# Design review: a helical minibinder against an SRPBCC family protein

The surface covered by the binder centres on a target helix rich in aromatic and aliphatic side chains, bordered by loops and strands that carry several arginines. The target is an SRPBCC family protein from Actinomycetes, possibly a single domain of it, and the binder has 84 residues in four helices. All structures and binding effects here were computed, not measured.

Target sequence: MGVTAVEVRRVIAGDPRQVYELIADVTRMSEWSPESAGAEWISGAPGAVGSTFRGHNRRAWARWSTTCTVIAADPGRRFAFVVEDGGIAGRPGATWEFEIFARPGGCEVVERTVDSRSRFYRSLTWVTTGVQRRSARNRQTMQQTLAALAYFVENDHGH

Starting binder: SEEEERDVEEMRRFAERMGVPLSPADNPYMRAVSDFLARLEPDIPAEEMSLAEIYRRLENMTDEDYEAYQEEMEEAGEAIEAAQ

Computed backbone of the complex, before any changes:
Amino acid sequence: MGVTAVEVRRVIAGDPRQVYELIADVTRMSEWSPESAGAEWISGAPGAVGSTFRGHNRRAWARWSTTCTVIAADPGRRFAFVVEDGGIAGRPGATWEFEIFARPGGCEVVERTVDSRSRFYRSLTWVTTGVQRRSARNRQTMQQTLAALAYFVENDHGH
Amino acid sequence: SEEEERDVEEMRRFAERMGVPLSPADNPYMRAVSDFLARLEPDIPAEEMSLAEIYRRLENMTDEDYEAYQEEMEEAGEAIEAAQ
Repeated sequence: MGVTAVEVRRVIAGDPRQVYELIADVTRMSEWSPESAGAEWISGAPGAVGSTFRGHNRRAWARWSTTCTVIAADPGRRFAFVVEDGGIAGRPGATWEFEIFARPGGCEVVERTVDSRSRFYRSLTWVTTGVQRRSARNRQTMQQTLAALAYFVENDHGH
Repeated sequence: SEEEERDVEEMRRFAERMGVPLSPADNPYMRAVSDFLARLEPDIPAEEMSLAEIYRRLENMTDEDYEAYQEEMEEAGEAIEAAQ
């Protein structure tokens, strides 16, 4: 069973709680993530552990949607969710996590994704849903997400 | 294996629930997967390859072959979607 894990980090000159609130508001995901076409909350209290949202994604010509469940929501410190693997009940897909560490003058954000599903599952999920097998480009798009977030926060001074 | 049987059955049930055929004849994404695997090990024709056989081939190939597989599937996906 193969495990795919990618981690990127960036220092952002912004308040940890502000950065958290931007990250945890999934309805703004398309402002940071290059492949996001938007998202909306489906069930539960928005942003709370156990709440779900539907993420819409695009890559060049492809469009697809996923259902995600929030698994961690620690304001100013950690926001994480699991991508549900196309409706296989009770079986988690890849996890995505943002950790935020206070630093003098701002914070450091660590973005991480972990996928412990078998190669078979990852491949057949693509066959059935068109949903991401993006290991080769994950590092780059994750770095772009953090850069966009930093740009917004650092140019939105005073908010 | 027990993990193989569970994964194969769960994926079969999921595809049925989604209304997605898993045959290479009816699913161009599935054809791309099966064609790659059949080129790598030509014992079984792509159109006859079972989900269990696909599982074993994917899980047992080298990391290098898996990287090549992923690259080819990304290209195939782009080509399939561009043709629509």

Each mutant was made from the best design at the time, called the parent, and compared with it. Replacements always refer to the binder, and target residues are marked as such.

## 1. Phe14Tyr, Glu78Asn, Glu81Asp

Phe14, in helix 1, lay against target Gly86, Gly87, Ile88, Thr128 and Thr129. In helix 4, Glu78 had no lasting contact and Glu81 touched target Trp61. Predicted affinity stayed about level, so the parent was kept. Tyr14 retained target Ile88 and Thr128, while Asn78 and Asp81 made no steady contacts. An aromatic ring with an added hydroxyl seemed tolerable here.

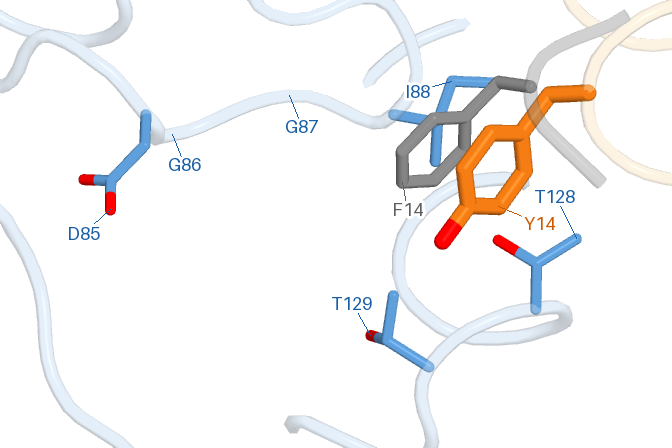
Phe14Tyr near target Ile88, Thr128 and Thr129, with the old side chain gray, the new one orange and target residues blue. In every panel, a dashed line is a polar contact in that particular model; a bond that most other predictions lack is treated as absent in the text.

## 2. Asp7Lys, Met73Glu

Asp7, in helix 1, formed a salt bridge with target Arg91 and touched target Phe120 and Tyr121. Met73, in helix 4, rested on target Trp126. Modelled binding was impaired, and the mutant was dropped. It could not be placed reliably on the target. Lysine facing arginine, or a carboxylate against tryptophan, could each have been responsible.

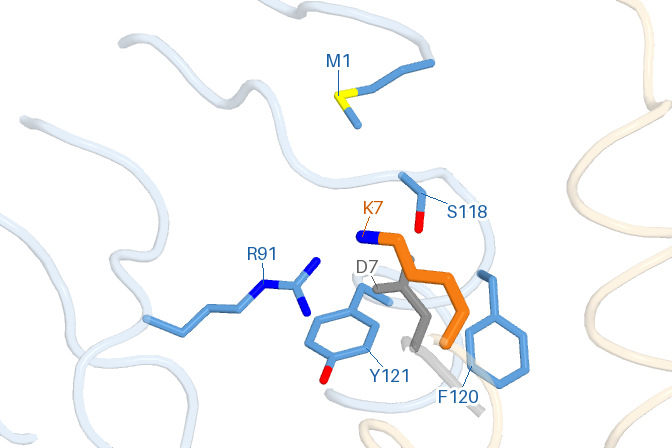
Asp7Lys, overlaid on the parent's pose, near target Arg91, Phe120 and Tyr121.

## 3. Tyr29Asp, Glu78Tyr

Tyr29, in helix 2, covered target Trp126 and Val127, whereas Glu78 had no regular partner. Computed affinity declined, and the parent stayed. No dependable binding geometry emerged. A short, charged aspartate was probably poor cover for this nonpolar patch, though Tyr78 may have contributed.

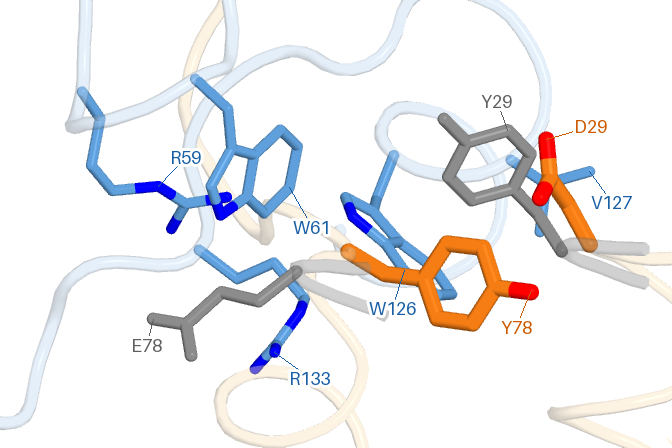
Tyr29Asp and Glu78Tyr, overlaid on the parent's pose, with target Trp61, Trp126 and Val127.

## 4. Tyr55Ile, Leu58Asp

In helix 3, Tyr55 touched target Phe120, and Leu58 lay against target Arg119 and hydrogen-bonded to it through the backbone. Predicted affinity decreased, so neither replacement was kept. The mutant's position on the target was uncertain. Removing a ring and introducing a charge plausibly spoiled the nonpolar surroundings of target Phe120.

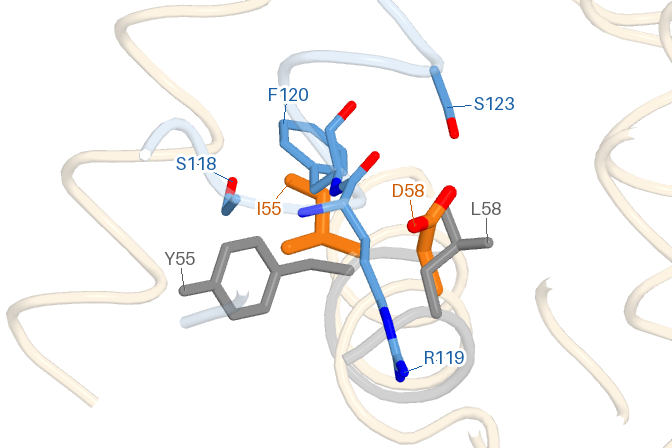
Leu58Asp and Tyr55Ile, overlaid on the parent's pose, near target Arg119 and Phe120.

## 5. Arg6Gln, Glu10Asp, Tyr66Trp

In helix 1, Arg6 sat near the like charge of target Arg91, while Glu10 paired with that arginine and hydrogen-bonded to target Tyr121. Tyr66, in helix 4, leaned on target Arg119. The predicted change in binding was negligible, and the parent remained.

Gln6 had no steady contact, Asp10 kept only the salt bridge, and Trp66 still met target Arg119. Leu58 traded its contacts with that arginine for target Phe120. Any relief from repulsion may have been offset by these losses.

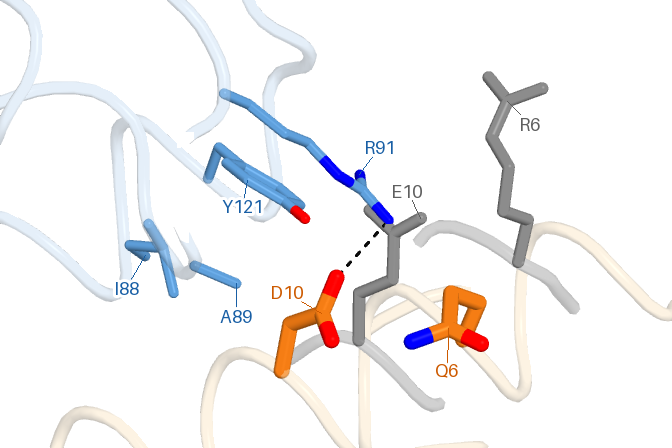
Glu10Asp and Arg6Gln near target Arg91 and Tyr121.

## 6. Met18Gln, Tyr29Arg

Met18, in helix 1, had no persistent target contact, and Tyr29 lay over target Trp126 and Val127. The predicted effect on binding was favorable, and this mutant became the parent. Arg29 kept both contacts and also reached target Gly130, while Gln18 remained without a partner. Arginine's long chain and flat, charged tip can suit a tryptophan surface, but the gain could not be assigned to either replacement alone.

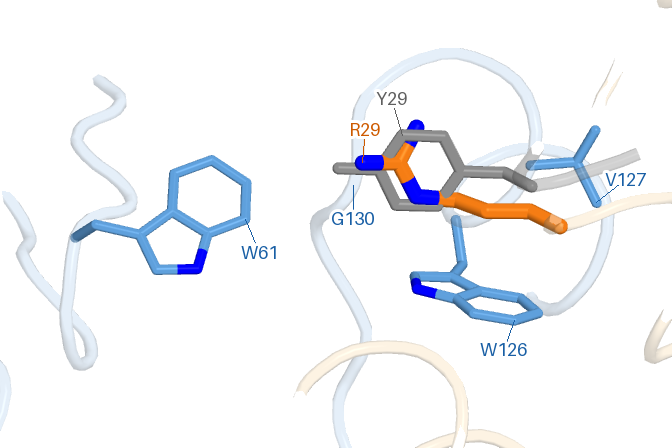
Tyr29Arg beside target Trp126, Val127 and Gly130.

## 7. Arg6Glu, Glu10Ala, Met11Ala

Arg6 pressed against target Arg91, with which Glu10 formed a salt bridge. Met11, also in helix 1, contacted target Phe120, Tyr121 and Leu124. Affinity was predicted to rise above the parent's, and all three replacements were carried forward.

Glu6 only grazed target Arg91, Ala10 met target Ile88, and Ala11 retained target Phe120 and Leu124. Asp7 regained a contact with target Tyr121. Smaller, helix-favoring side chains and the removal of a repulsive charge may together have seated helix 1 better, despite the lost salt bridge.

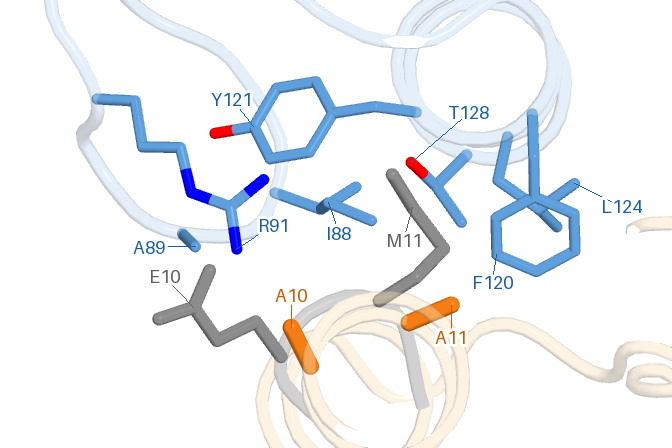
Met11Ala and Glu10Ala near target Ile88, Arg91, Phe120 and Leu124.

## 8. Arg17Glu, Leu58Met, Glu74Lys

Arg17, in helix 1, brushed target Ile88, and Leu58 contacted target Arg119 and Phe120. Glu74, in helix 4, formed salt bridges with target Arg59, Arg134 and Arg137. Binding was impaired in the model, and the parent was retained.

Glu17 had no steady partner, Met58 lost the backbone hydrogen bond to target Arg119, and Lys74 merely touched target Arg134. Reversing the charge beside an arginine cluster was a likely cost, though it was not isolated.

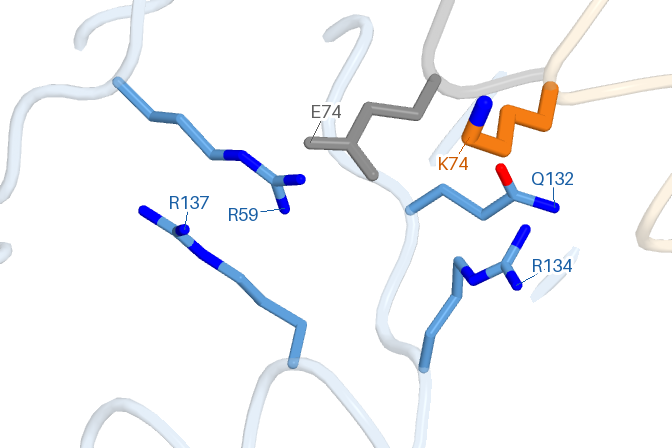
Glu74Lys with target Arg59, Arg134 and Arg137.

## 9. Tyr66Asp, Glu71Tyr

Tyr66 rested against target Arg119, and Glu71, in helix 4, paired with target Arg134. Predicted affinity declined, and the mutant was set aside. Asp66 gained a salt bridge to target Arg119, but Tyr71 only skimmed target Ala136, and Ile54 lost target Phe120. The new ion pair apparently did not make up for the losses.

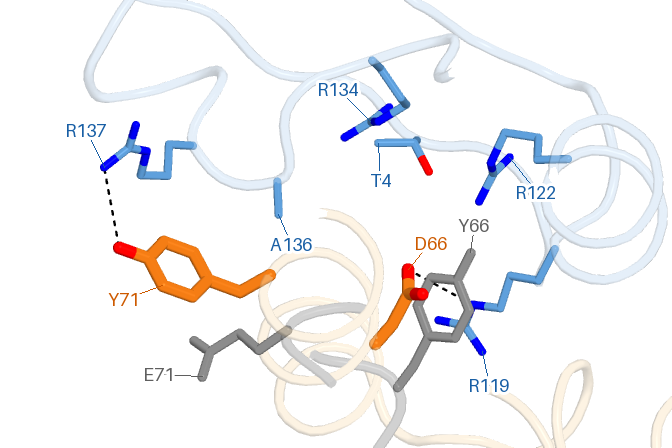
Tyr66Asp and Glu71Tyr with target Arg119, Arg134 and Ala136.

## 10. Leu51Ala, Tyr69Arg, Gln70Glu

Leu51, in helix 3, touched target Phe120. In helix 4, Tyr69 lay against target Ser123 and hydrogen-bonded to it, and Gln70 touched target Arg134. Computed affinity decreased sharply, leaving the parent in place.

The binder shifted on the target. Ala51 lost contact, Arg69 kept only the hydrogen bond, and Glu70 paired with target Arg134. Lost packing at positions 51 and 69 probably outweighed the added salt bridge.

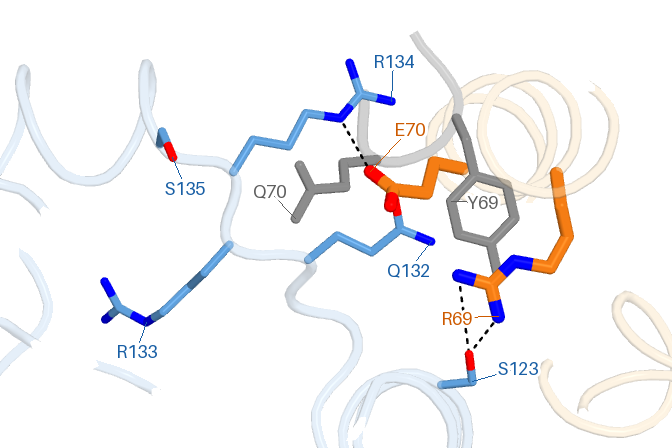
Gln70Glu and Tyr69Arg near target Ser123 and Arg134.

## 11. Asn27Val, Leu58Met

Asn27, in the loop before helix 2, lightly touched target Val127. Leu58 contacted target Phe120 and Arg119, with a backbone hydrogen bond to the latter. The predicted change in binding was a decrease, so the parent stood.

Val27 made no steady contact, and Met58 added target Ser123 but again lacked the hydrogen bond. Mutant 5 had lost that bond without penalty, so leucine's shape, or the loop replacement, may have mattered more.

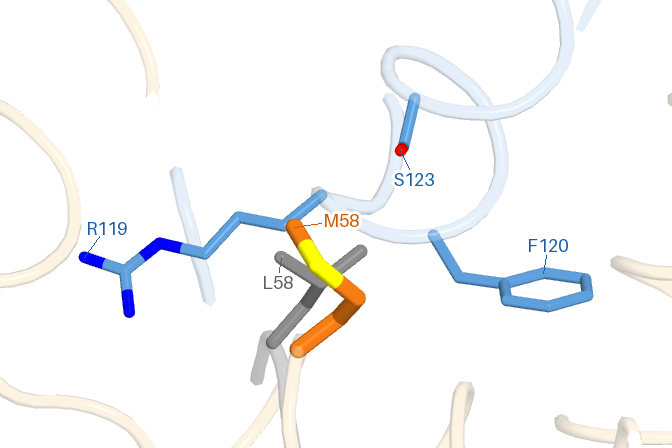
Leu58Met near target Arg119, Phe120 and Ser123, with the parent overlaid on the new pose.

## 12. Ala11Ser, Glu74Asp

Ala11 touched target Phe120 and Leu124, while Glu74 paired with target Arg59, Arg134 and Arg137. The modelled effect on binding was roughly neutral, and the parent was kept. Ser11 retained target Leu124, and Asp74 kept the salt bridge to target Arg134 while hydrogen-bonding to target Gln132. Staying small at position 11 and acidic at position 74 appeared sufficient.

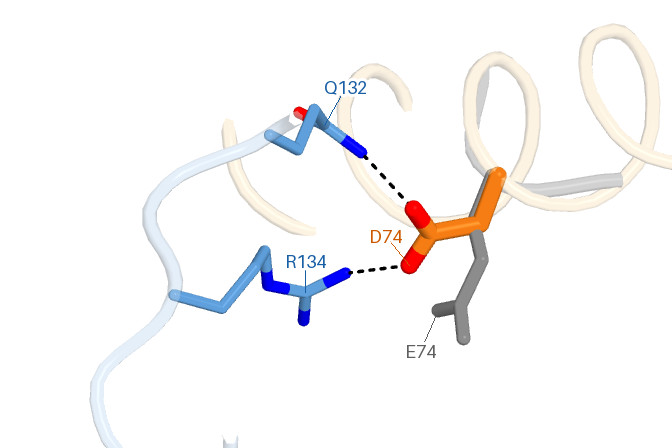
Glu74Asp near target Gln132 and Arg134, with the parent overlaid on the new pose.

## 13. Leu22Ser, Glu67Leu, Met73Phe

Leu22, in the loop after helix 1, grazed target Leu124, Val127 and Thr128. Glu67, in helix 4, grazed target Arg134 and Ala136, and Met73 lay on target Trp126. Predicted affinity sank far below the parent's, and the mutant was discarded. No trustworthy placement was obtained. A rigid ring may have fitted poorly where methionine could flex, or Ser22 may have weakened the binder's own packing.

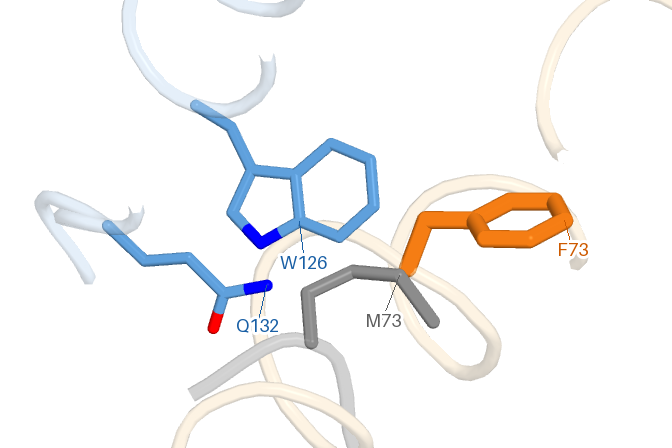
Met73Phe near target Trp126 and Gln132.

## 14. Phe14Leu, Arg29Val, Met73Gln

Phe14 contacted target Ile88, Thr128 and Thr129. Arg29 spanned target Trp126, Val127 and Gly130, and Met73 also met that tryptophan. Predicted binding was impaired, and the parent stayed. Leu14 touched only target Thr125 and Thr128, Val29 lost target Gly130, and Gln73 kept target Trp126. The smaller side chains at positions 14 and 29 probably covered the surface less well.

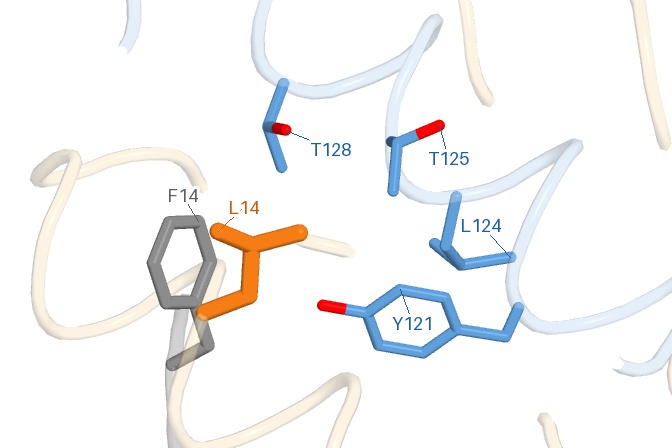
Phe14Leu near target Thr125 and Thr128, with the parent overlaid on the new pose.

## 15. Phe14Leu, Glu59Lys

Phe14 lay against target Ile88, Thr128 and Thr129. Glu59, in helix 3, touched target Ser118 and Arg119 and hydrogen-bonded to the backbone of target Arg119 and Phe120. Modelled affinity declined, and neither replacement was kept.

Leu14 reached only target Thr128, and Lys59 made just a backbone hydrogen bond to target Arg119. A carboxylate can accept hydrogen bonds from exposed amides at the start of a helix, which lysine's side chain cannot, so both replacements plausibly hurt.

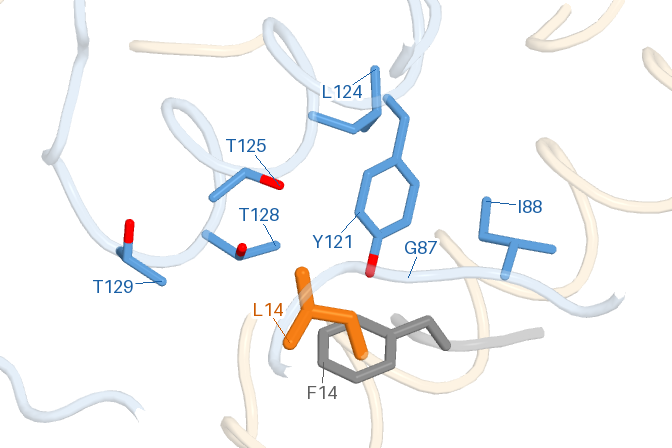
Phe14Leu with target Ile88, Thr128 and Thr129.

## 16. Arg29Tyr, Asp63Glu

Arg29 covered target Trp126, Val127 and Gly130, and Asp63, in helix 4, paired with target Arg119. Predicted affinity decreased, so the parent was retained. Tyr29 touched the same residues, and Glu63 kept the salt bridge while also meeting target Met1. These contacts did not explain the decline, although it agreed with mutant 6 in suggesting a preference for arginine at position 29.

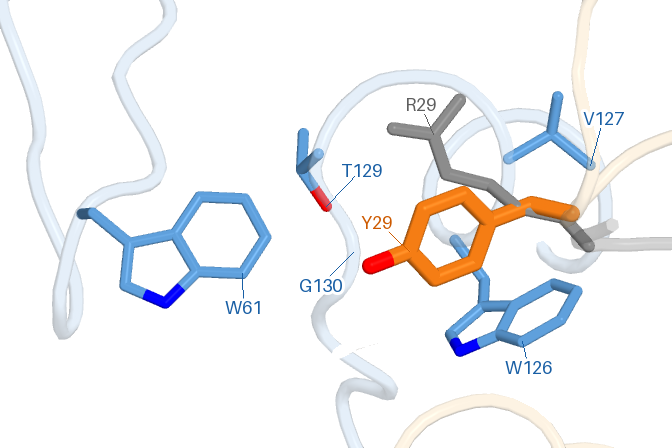
Arg29Tyr beside target Trp126, Val127 and Gly130.

## 17. Ile54Val, Tyr66Gly, Glu78Lys

Ile54, in helix 3, touched target Phe120, Tyr66 leaned on target Arg119, and Glu78 by now contacted target Trp61. The predicted change in binding was a large increase, and all three replacements were kept.

Val54 still met target Phe120, Gly66 scarcely reached target Arg119, and Lys78 had no steady partner. In helix 1, Glu3 and Glu6 gained target Ile88, and Glu3 paired with target Arg91. Similar shifts had appeared in less successful mutants, so the contacts left the gain unexplained.

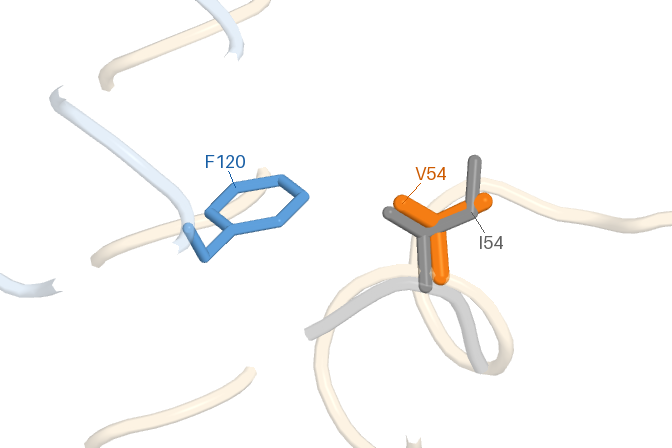
Ile54Val beside target Phe120, with the parent overlaid on the new pose.

## The final design

Mutant 17 was the best overall, with a confidently modelled interface and far better predicted binding than the start. It carried Arg6Glu, Glu10Ala, Met11Ala, Met18Gln, Tyr29Arg, Ile54Val, Tyr66Gly and Glu78Lys.

Final binder: SEEEEEDVEAARRFAERQGVPLSPADNPRMRAVSDFLARLEPDIPAEEMSLAEVYRRLENMTDEDGEAYQEEMEEAGKAIEAAQ

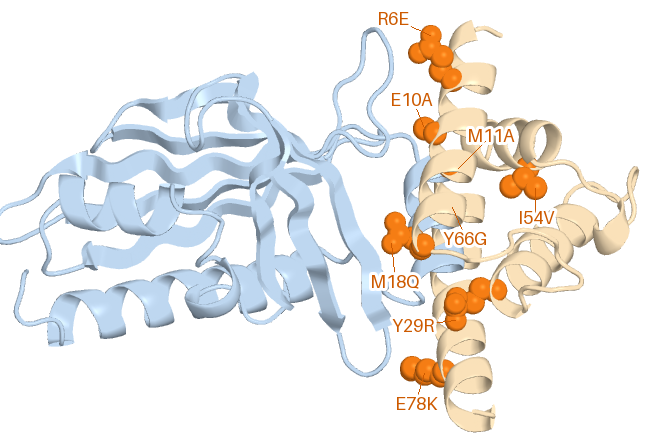
The final complex, with the target pale blue, the binder pale orange and side chains that differ from the start as orange spheres.

## What this target wants from a binder

The predictions favored nonpolar cover along the target helix. Binder Val8, Ala11, Val54, Tyr55 and Leu58 surrounded target Phe120, while Arg29, Val33 and Met73 covered target Trp126. They also favored an aromatic ring at binder position 14 near target Thr128, Tyr69 against target Ser123, and small side chains at binder positions 10, 11 and 66.

Around the edges, the models favored acidic binder residues: Glu3 and Asp7 at target Arg91, Glu59 at the backbone of target Arg119 and Phe120, and glutamate or aspartate at position 74 facing target Arg134.

The predictions disfavored lysine at binder positions 7, 59 and 74, acids at 29, 58 and 73, leucine at 14, methionine at 58 and phenylalanine at 73. Added salt bridges did not rescue mutants that lost packing. Every mutant combined replacements, so these single-position preferences remain inferences.